# Mutating a nanobody against a bacterial dehydratase

A glutamate sits among hydrophobic side chains on a helix of the target, the 3-hydroxyacyl-[acyl-carrier-protein] dehydratase of Actinomycetes. The binder modelled against this site is a 119-residue nanobody. Every structure and outcome here is a computer prediction, with no laboratory measurement behind it.

Target sequence: MSAVPAAIRAEVSVRPDDPVFAGHYPGFPILPGLFLLEYVHTTTGIEALPTAVDRVKFVRPVYPGDQVVLDIGFSRDGDEVRCDATASVDADVVAEFRLRYPEGAK

Starting nanobody: QVQLVESGGGLVQAGGSLRLSCAASGSISSLNIMGWYRQAPGKQRELVAAIGFLGLAIYADSVKGRFTISRDNAKNTVYLQMNSLKPGDTAVYYCNLITYLDDEFLDYWGQGTQVTVSS

Structure prediction before any mutation:
Amino acid sequence: MSAVPAAIRAEVSVRPDDPVFAGHYPGFPILPGLFLLEYVHTTTGIEALPTAVDRVKFVRPVYPGDQVVLDIGFSRDGDEVRCDATASVDADVVAEFRLRYPEGAK
Amino acid sequence: QVQLVESGGGLVQAGGSLRLSCAASGSISSLNIMGWYRQAPGKQRELVAAIGFLGLAIYADSVKGRFTISRDNAKNTVYLQMNSLKPGDTAVYYCNLITYLDDEFLDYWGQGTQVTVSS
């Protein structure tokens, strides 16, 4: 069995005073949910694009001031590498993702 | 550092179509989200559609089924195909790019392009 990448834990700090969010969502600033998915891919360090994004769940908004923890795990799924990621704030799940990468992707 | 150049706005009859384009240039991380926002007179700017580098797109409820966002990552260009246009779609449409660099969020905006839908 070919090795899969090691699990990764990463963080995103959403500064409470970041003006970029007020400009996008005046009156109720939030982190765009798509950012977390893109950040998961970037964090894997895998240059190849996923062959599939099987699961995208945005459970609740992320607000300025939140500290987001990403837990990223890998497993083999046939000839592909499966990446499962969970984003949480204070142990509350805020998003879940699943990506697939081609065999030998680097 | 990033410049956004929009094109494709104009005047169109209700029921018609327009295609907006926005090319991004400069130092652009692959960790980015591009999208379109719009602002009608007297209203707050609102999201129309956004798309990540991986190609996943989200849409405002008011445009689902009528508008399609896409991107060409090699050209750092985002497109908005707007079909079945209604007078309520009249607004200035702004291209946006959001990125995360050195633990900070950065955003860039285009100058805006007017879309006018006549009844």

Residues are numbered sequentially along each chain, not by an antibody scheme. The glutamate, target E38, accepts hydrogen bonds from the backbone of binder F53 and L54 in CDR2. Around it, target L34, F35, L37 and Y39 meet hydrophobic side chains from the binder's CDR loops. Each mutant is made from and compared with the reference, the best design so far.

Mutant 1. F53I, in CDR2, scores far below the starting design. F53 rests against target L49 while its backbone bonds to E38, but with isoleucine the nanobody has no reliable placement. Branching close to the backbone may distort this part of the loop.

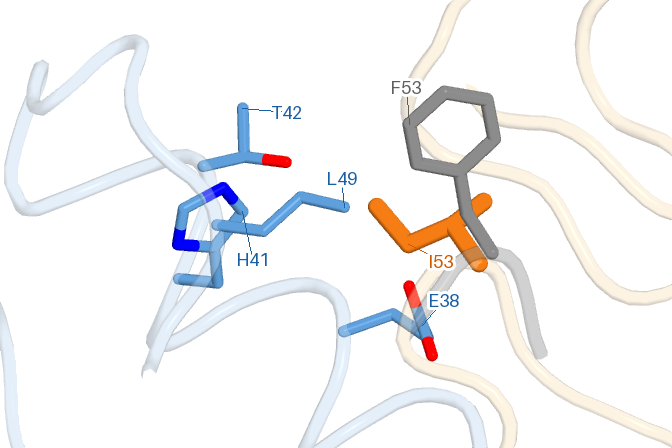
F53I laid onto the reference pose, with the old side chain gray, the new one orange, and target E38, H41, T42 and L49 blue. Dashes in these pictures mark polar contacts in a single prediction; the text follows the consensus of the predictions, so the two can differ.

Mutant 2. I98Q, in CDR3, is predicted to bind much worse. I98 has no consistent partner on the target, yet glutamine leaves the binding mode uncertain. No lost contact explains this, although the loop may need a nonpolar residue here.

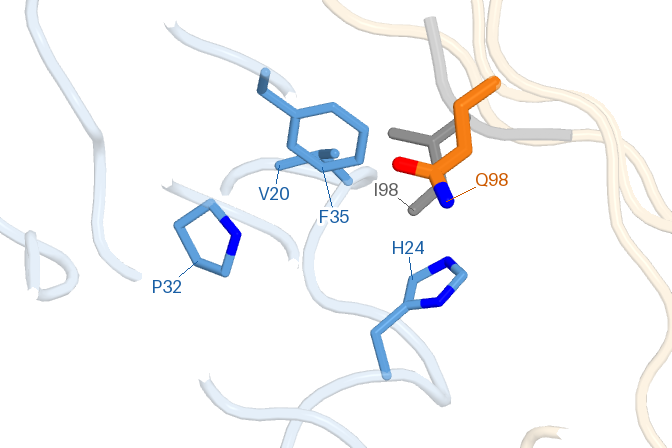
I98Q with target V20, H24, P32 and F35.

Mutant 3. The CDR1 mutation I33S falls far below the reference. Isoleucine lies against target L34 and F35, whereas the serine mutant yields no convincing complex. A small hydroxyl side chain is probably a poor cover for this greasy stretch of helix.

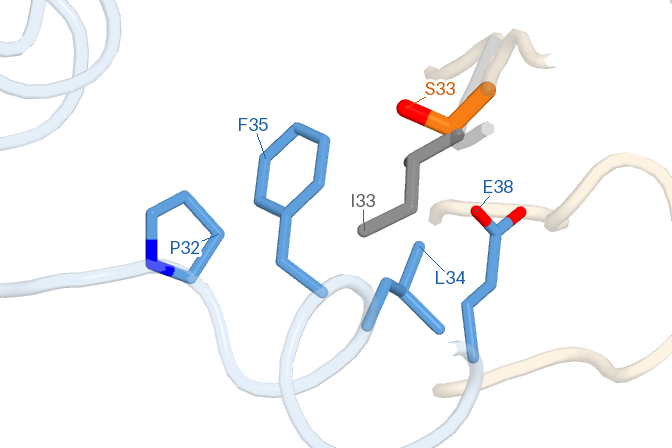
I33S with target P32, L34, F35 and E38.

Mutant 4. With I98N, predicted binding is worse. Asparagine touches target V20, where isoleucine had no lasting contact. An amide set against valine gives up water without gaining a hydrogen bond from that side chain, which may make the new contact a net cost.

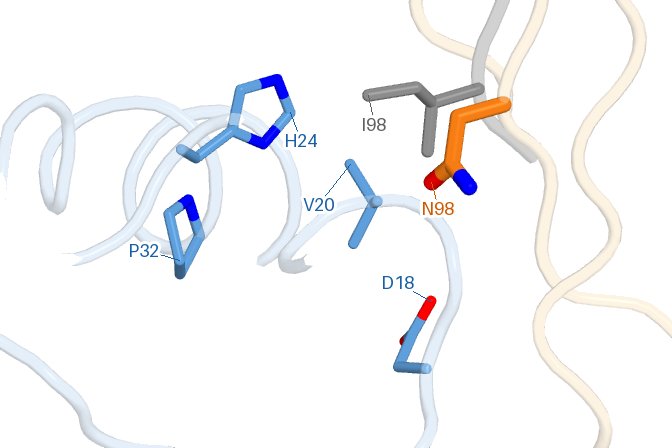
I98N with target D18, V20, H24 and P32.

Mutant 5. I98L scores above the reference and is carried forward. Unlike isoleucine, leucine settles against target P19, V20 and L31, and the binder's framework Y37 gains contact with target G23. The two side chains are isomers, so the benefit probably comes from shape: leucine branches one carbon farther from the backbone.

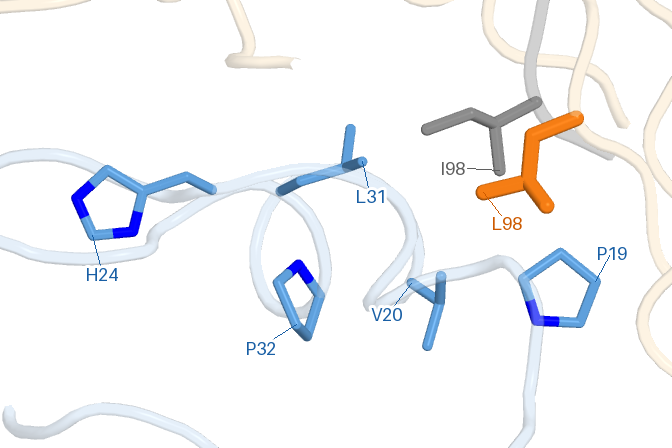
I98L with target P19, V20, H24, L31 and P32.

Mutant 6. F53I, now on the I98L background, is predicted to bind far worse. The reference still has F53 against target L49 and bonded to E38, and the mutant again lacks a dependable pose. The change in CDR3 does not make isoleucine acceptable in CDR2.

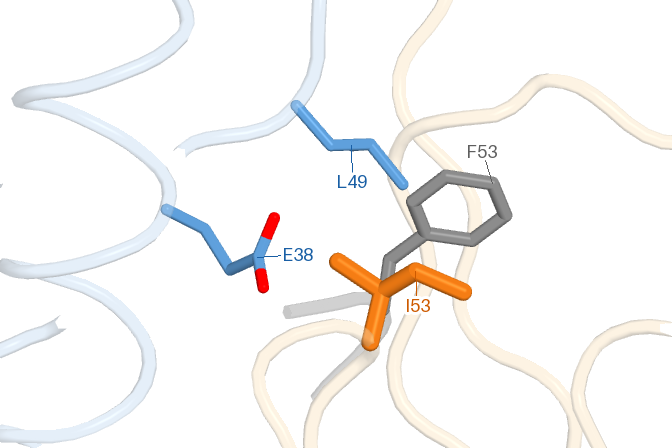
F53I with target E38 and L49.

Mutant 7. G52Y, in CDR2, scores far below the reference. Glycine only grazes target L34 and E38, and with tyrosine the docking becomes uncertain. There is probably no room for a ring where the loop runs so close to the helix.

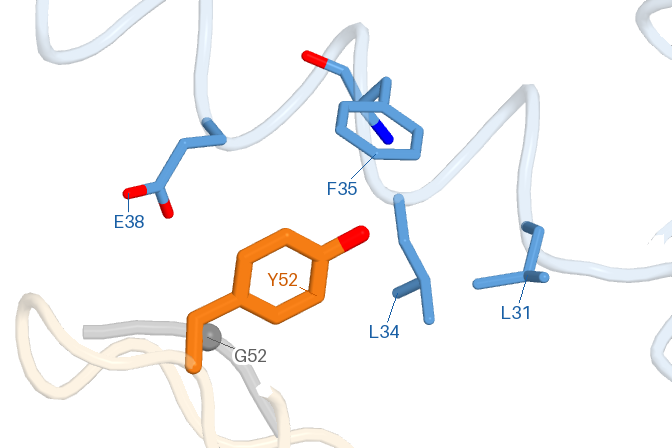
G52Y with target L31, L34, F35 and E38.

Mutant 8. Predicted binding is much worse for L54F. Leucine nestles among target L37, E38, H41 and P50, with its backbone bonded to E38. Phenylalanine gives no well-defined complex despite being hydrophobic too, suggesting that this hollow selects for size and shape.

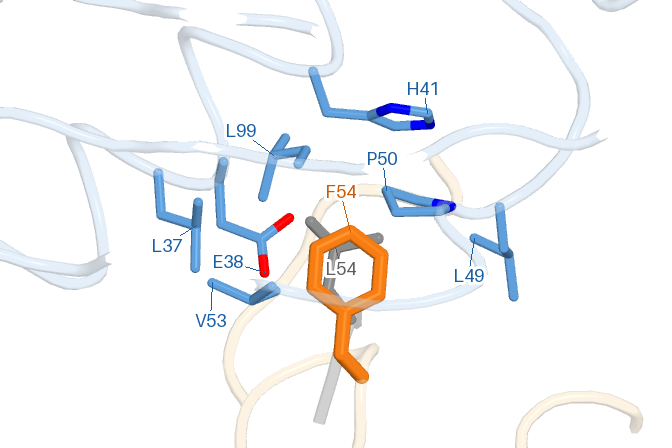
L54F with nearby target residues, including L37, E38, H41 and P50.

Mutant 9. L54R lands far below the reference. Leucine's fit around target L37 and P50 gives way to an unresolved binding mode. Arginine could in principle pair with target E38, but like phenylalanine it may be too large, and its charge would be costly to bury.

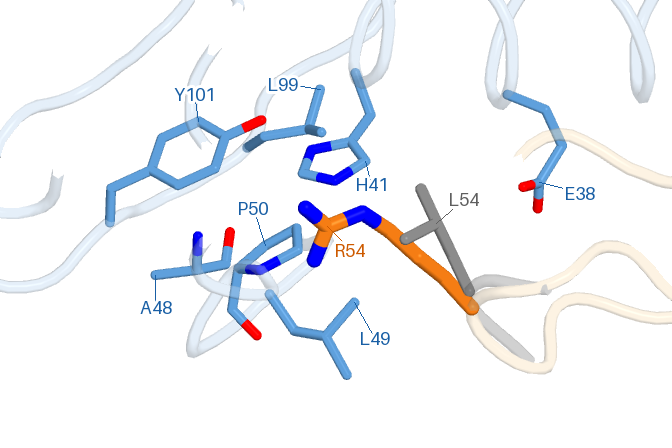
L54R laid onto the reference pose, with target residues including E38, H41, L49 and P50.

Mutant 10. L31I, in the binder's CDR1, is predicted to bind far worse. Leucine contacts target F35, E38 and Y39, while isoleucine meets E38 and H41. Losing the aromatic partners is a plausible cause, and shows how differently isomers can fit a surface.

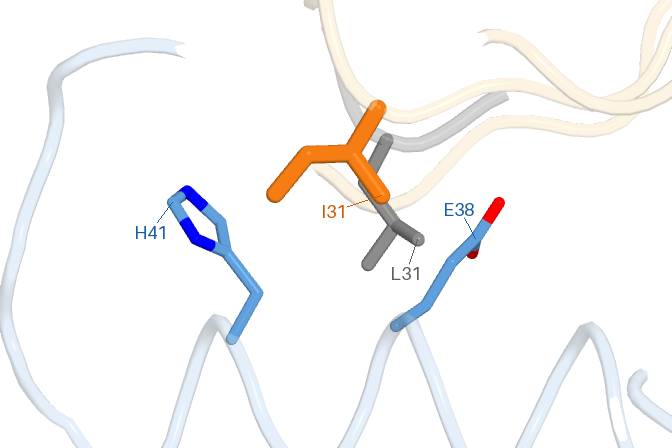
L31I with target E38 and H41, the old binder laid onto the new pose.

Mutant 11. Y100R, in CDR3, is predicted to bind better and joins I98L in the reference. Tyrosine touched target V12, F35 and Y39, of which arginine keeps only F35. Elsewhere, binder N96 gains a hydrogen bond to target H24, binder E104 a salt bridge to target R15, and binder D107 a contact with target V20. Binder Y37, I58 and L98 part from target G23, I30 and P19, respectively. The benefit thus seems indirect, with the loop trading some packing for polar pairings.

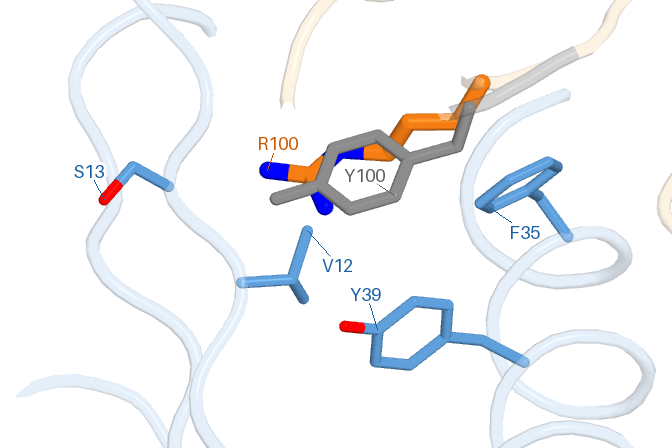
Y100R with target V12, S13, F35 and Y39.

Mutant 12. F105S, in CDR3, scores far below the new reference. The ring lay against target V14, V20 and F35; serine instead hydrogen-bonds to D18 and touches P19. Binder L47 and I58 pick up contacts, but those just gained by N96, E104 and D107 disappear. A hydrogen bond apparently cannot repay the lost nonpolar surface.

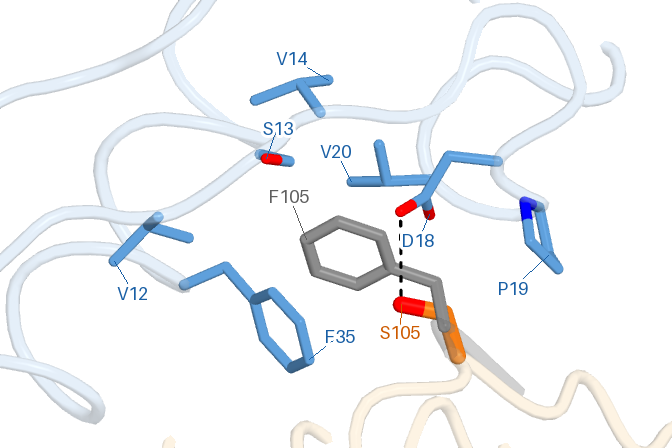
F105S with target residues including V14, D18, P19, V20 and F35.

Mutant 13. The CDR3 mutation D107N makes predicted binding much worse. Aspartate touches target V20 and hydrogen-bonds to H24, while the asparagine mutant cannot be placed with confidence. The side chains are nearly the same size, which points to the charge or hydrogen-bonding pattern of the carboxylate.

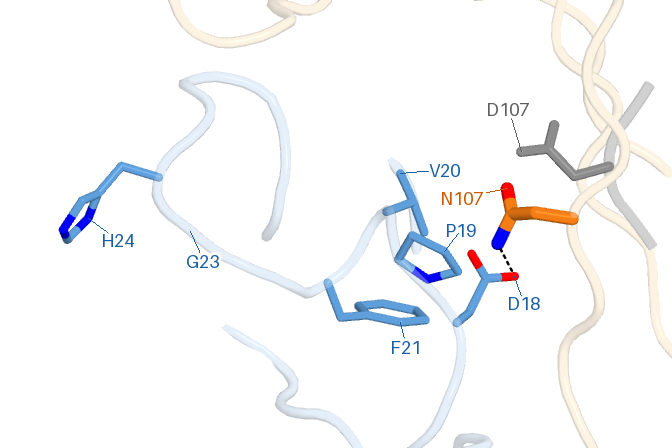
D107N with target residues including D18, P19, V20 and H24.

Mutant 14. G52P scores far below the reference. Proline turns glycine's glancing approach to target L34 and E38 into real packing, and binder L47 and R100 add contacts. However, binder L56 leaves target L34, and binder N96 loses its bond to target H24. Together with G52Y, this suggests that the loop needs glycine's small size or backbone freedom.

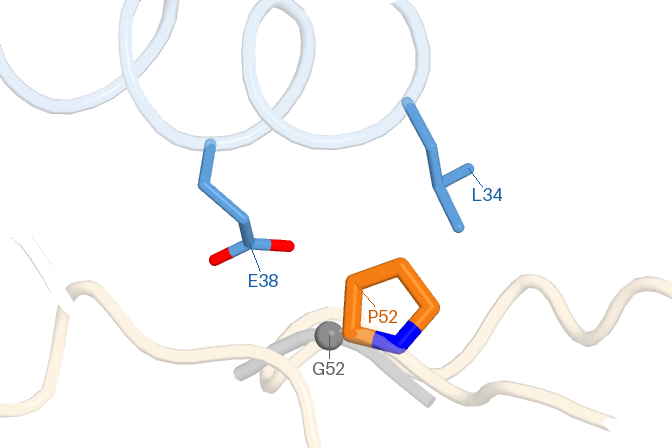
G52P with target L34 and E38.

Mutant 15. L98D is predicted to bind much worse. In this reference, leucine only brushes target V20 and H24. Aspartate reaches target F35 but brings its negative charge close to D18. Binder R100 forms a salt bridge with that same D18, while binder N96, E104 and F105 lose target H24, R15 and V20, respectively. Repulsion probably adds to the penalty that other polar residues pay here.

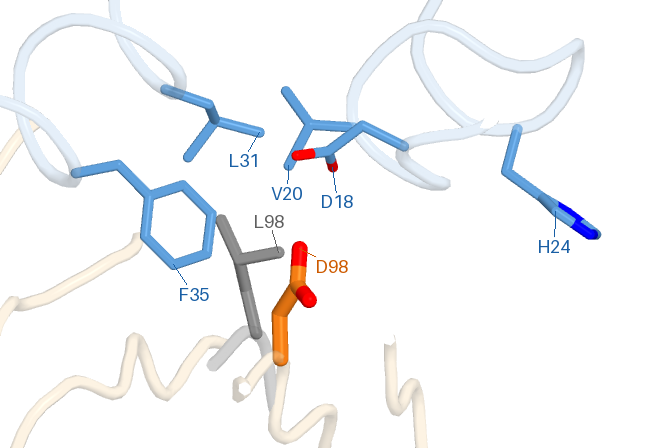
L98D with target D18, V20, H24, L31 and F35.

Mutant 16. E104Y, in CDR3, comes out far below the reference. Glutamate formed a salt bridge with target R15, and tyrosine finds no regular partner. The nanobody also shifts, and its N96 loses the bond to target H24. The bulky ring may favor a poorer arrangement of the loop.

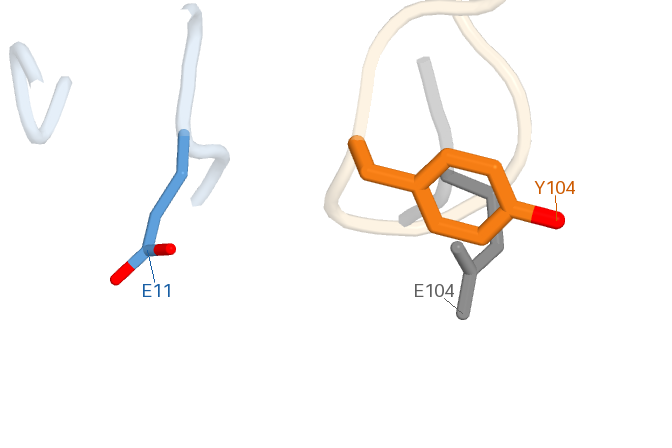
E104Y with target E11, the old binder laid onto the new pose.

Mutant 17. For F105N, predicted binding is far worse. Asparagine hydrogen-bonds to target D18 and touches P19 and F35, but gives up V14 and V20. As with serine, binder N96, E104 and D107 lose their contacts with target H24, R15 and V20. Both results suggest that a large hydrophobic residue anchors CDR3.

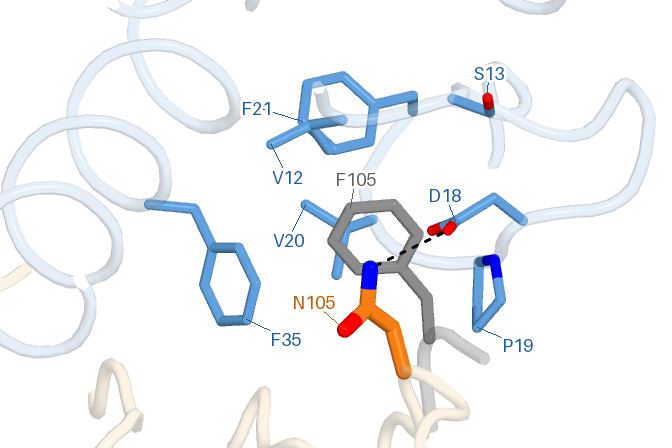
F105N with target residues including D18, P19, V20 and F35.

Mutant 18. L98F scores far below the reference. Leucine sat lightly by target V20 and H24, whereas phenylalanine meets Y39 in a shifted pose. Binder N96 loses target H24, and binder D107 loses target V20. Position 98 appears to need moderate size as well as nonpolar character.

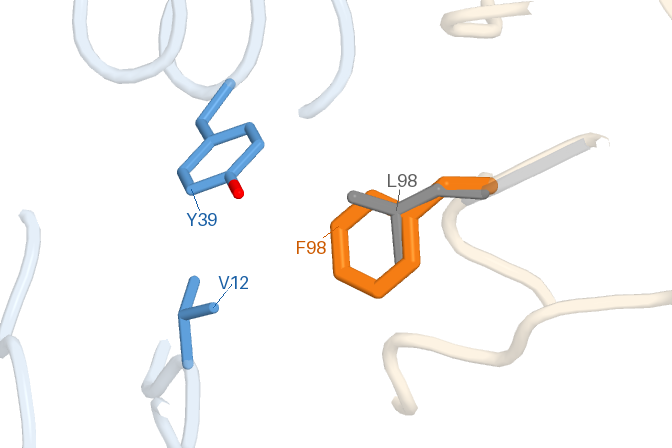
L98F with target V12 and Y39, the old binder laid onto the new pose.

Mutant 19. E104Q is predicted to bind better and becomes the reference. The salt bridge from this position to target R15 goes, and glutamine has no stable contact of its own. The pose shifts so that binder Y37 lies against target P19 and V20 and hydrogen-bonds to the V20 backbone. Binder L31 and R100 release target F35, and binder N96 releases target H24. E104Y gave up the same salt bridge and N96 bond, so those losses alone cannot explain its result. The new framework contacts may account for the gain here, though the contacts do not show why glutamine brings them about.

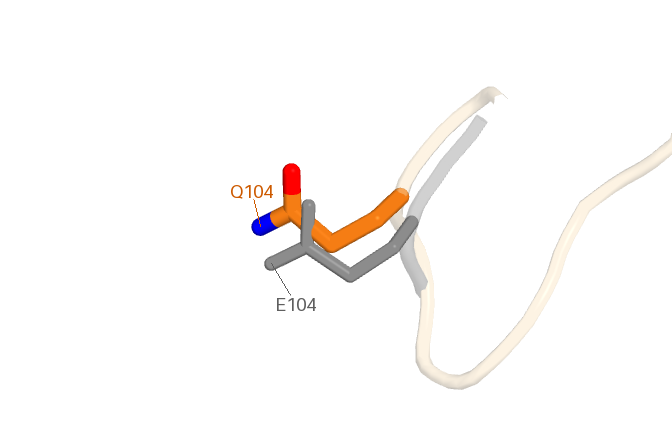
E104Q, with the old binder laid onto the new pose.

The best design carries I98L, Y100R and E104Q. It scores far above the starting nanobody, and its interface is predicted with confidence.

Final nanobody: QVQLVESGGGLVQAGGSLRLSCAASGSISSLNIMGWYRQAPGKQRELVAAIGFLGLAIYADSVKGRFTISRDNAKNTVYLQMNSLKPGDTAVYYCNLLTRLDDQFLDYWGQGTQVTVSS

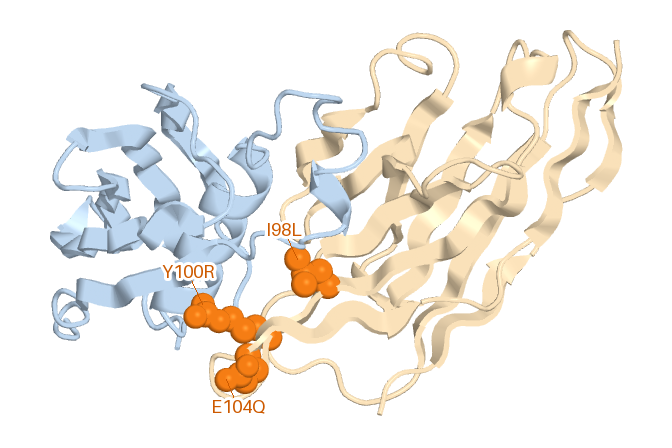
The final complex, with the target pale blue, the binder pale orange, and the side chains from I98L, Y100R and E104Q as orange spheres.

The predictions favor a binder that offers backbone hydrogen bonds to target E38 and surrounds it with closely fitted hydrophobic side chains. On the binder, that means leucine at 31 and 54, isoleucine at 33 and phenylalanine at 53, with glycine at 52 where the loop nears the helix.

In CDR3, they favor leucine at 98, which finally rests on target F35, and phenylalanine at 105, against target V12, R15 and Y39. Aspartate at 107 ends up paired with target R15. Arginine at 100 and glutamine at 104 seem to help indirectly, through a pose in which binder Y37, L47 and W109 cover the target surface around P19 and V20.

The predictions disfavor polar replacements at binder positions 33, 98 and 105, extra bulk at 52, 54, 98 and 104, isoleucine at 31 or 53, and an amide in place of the carboxylate at 107.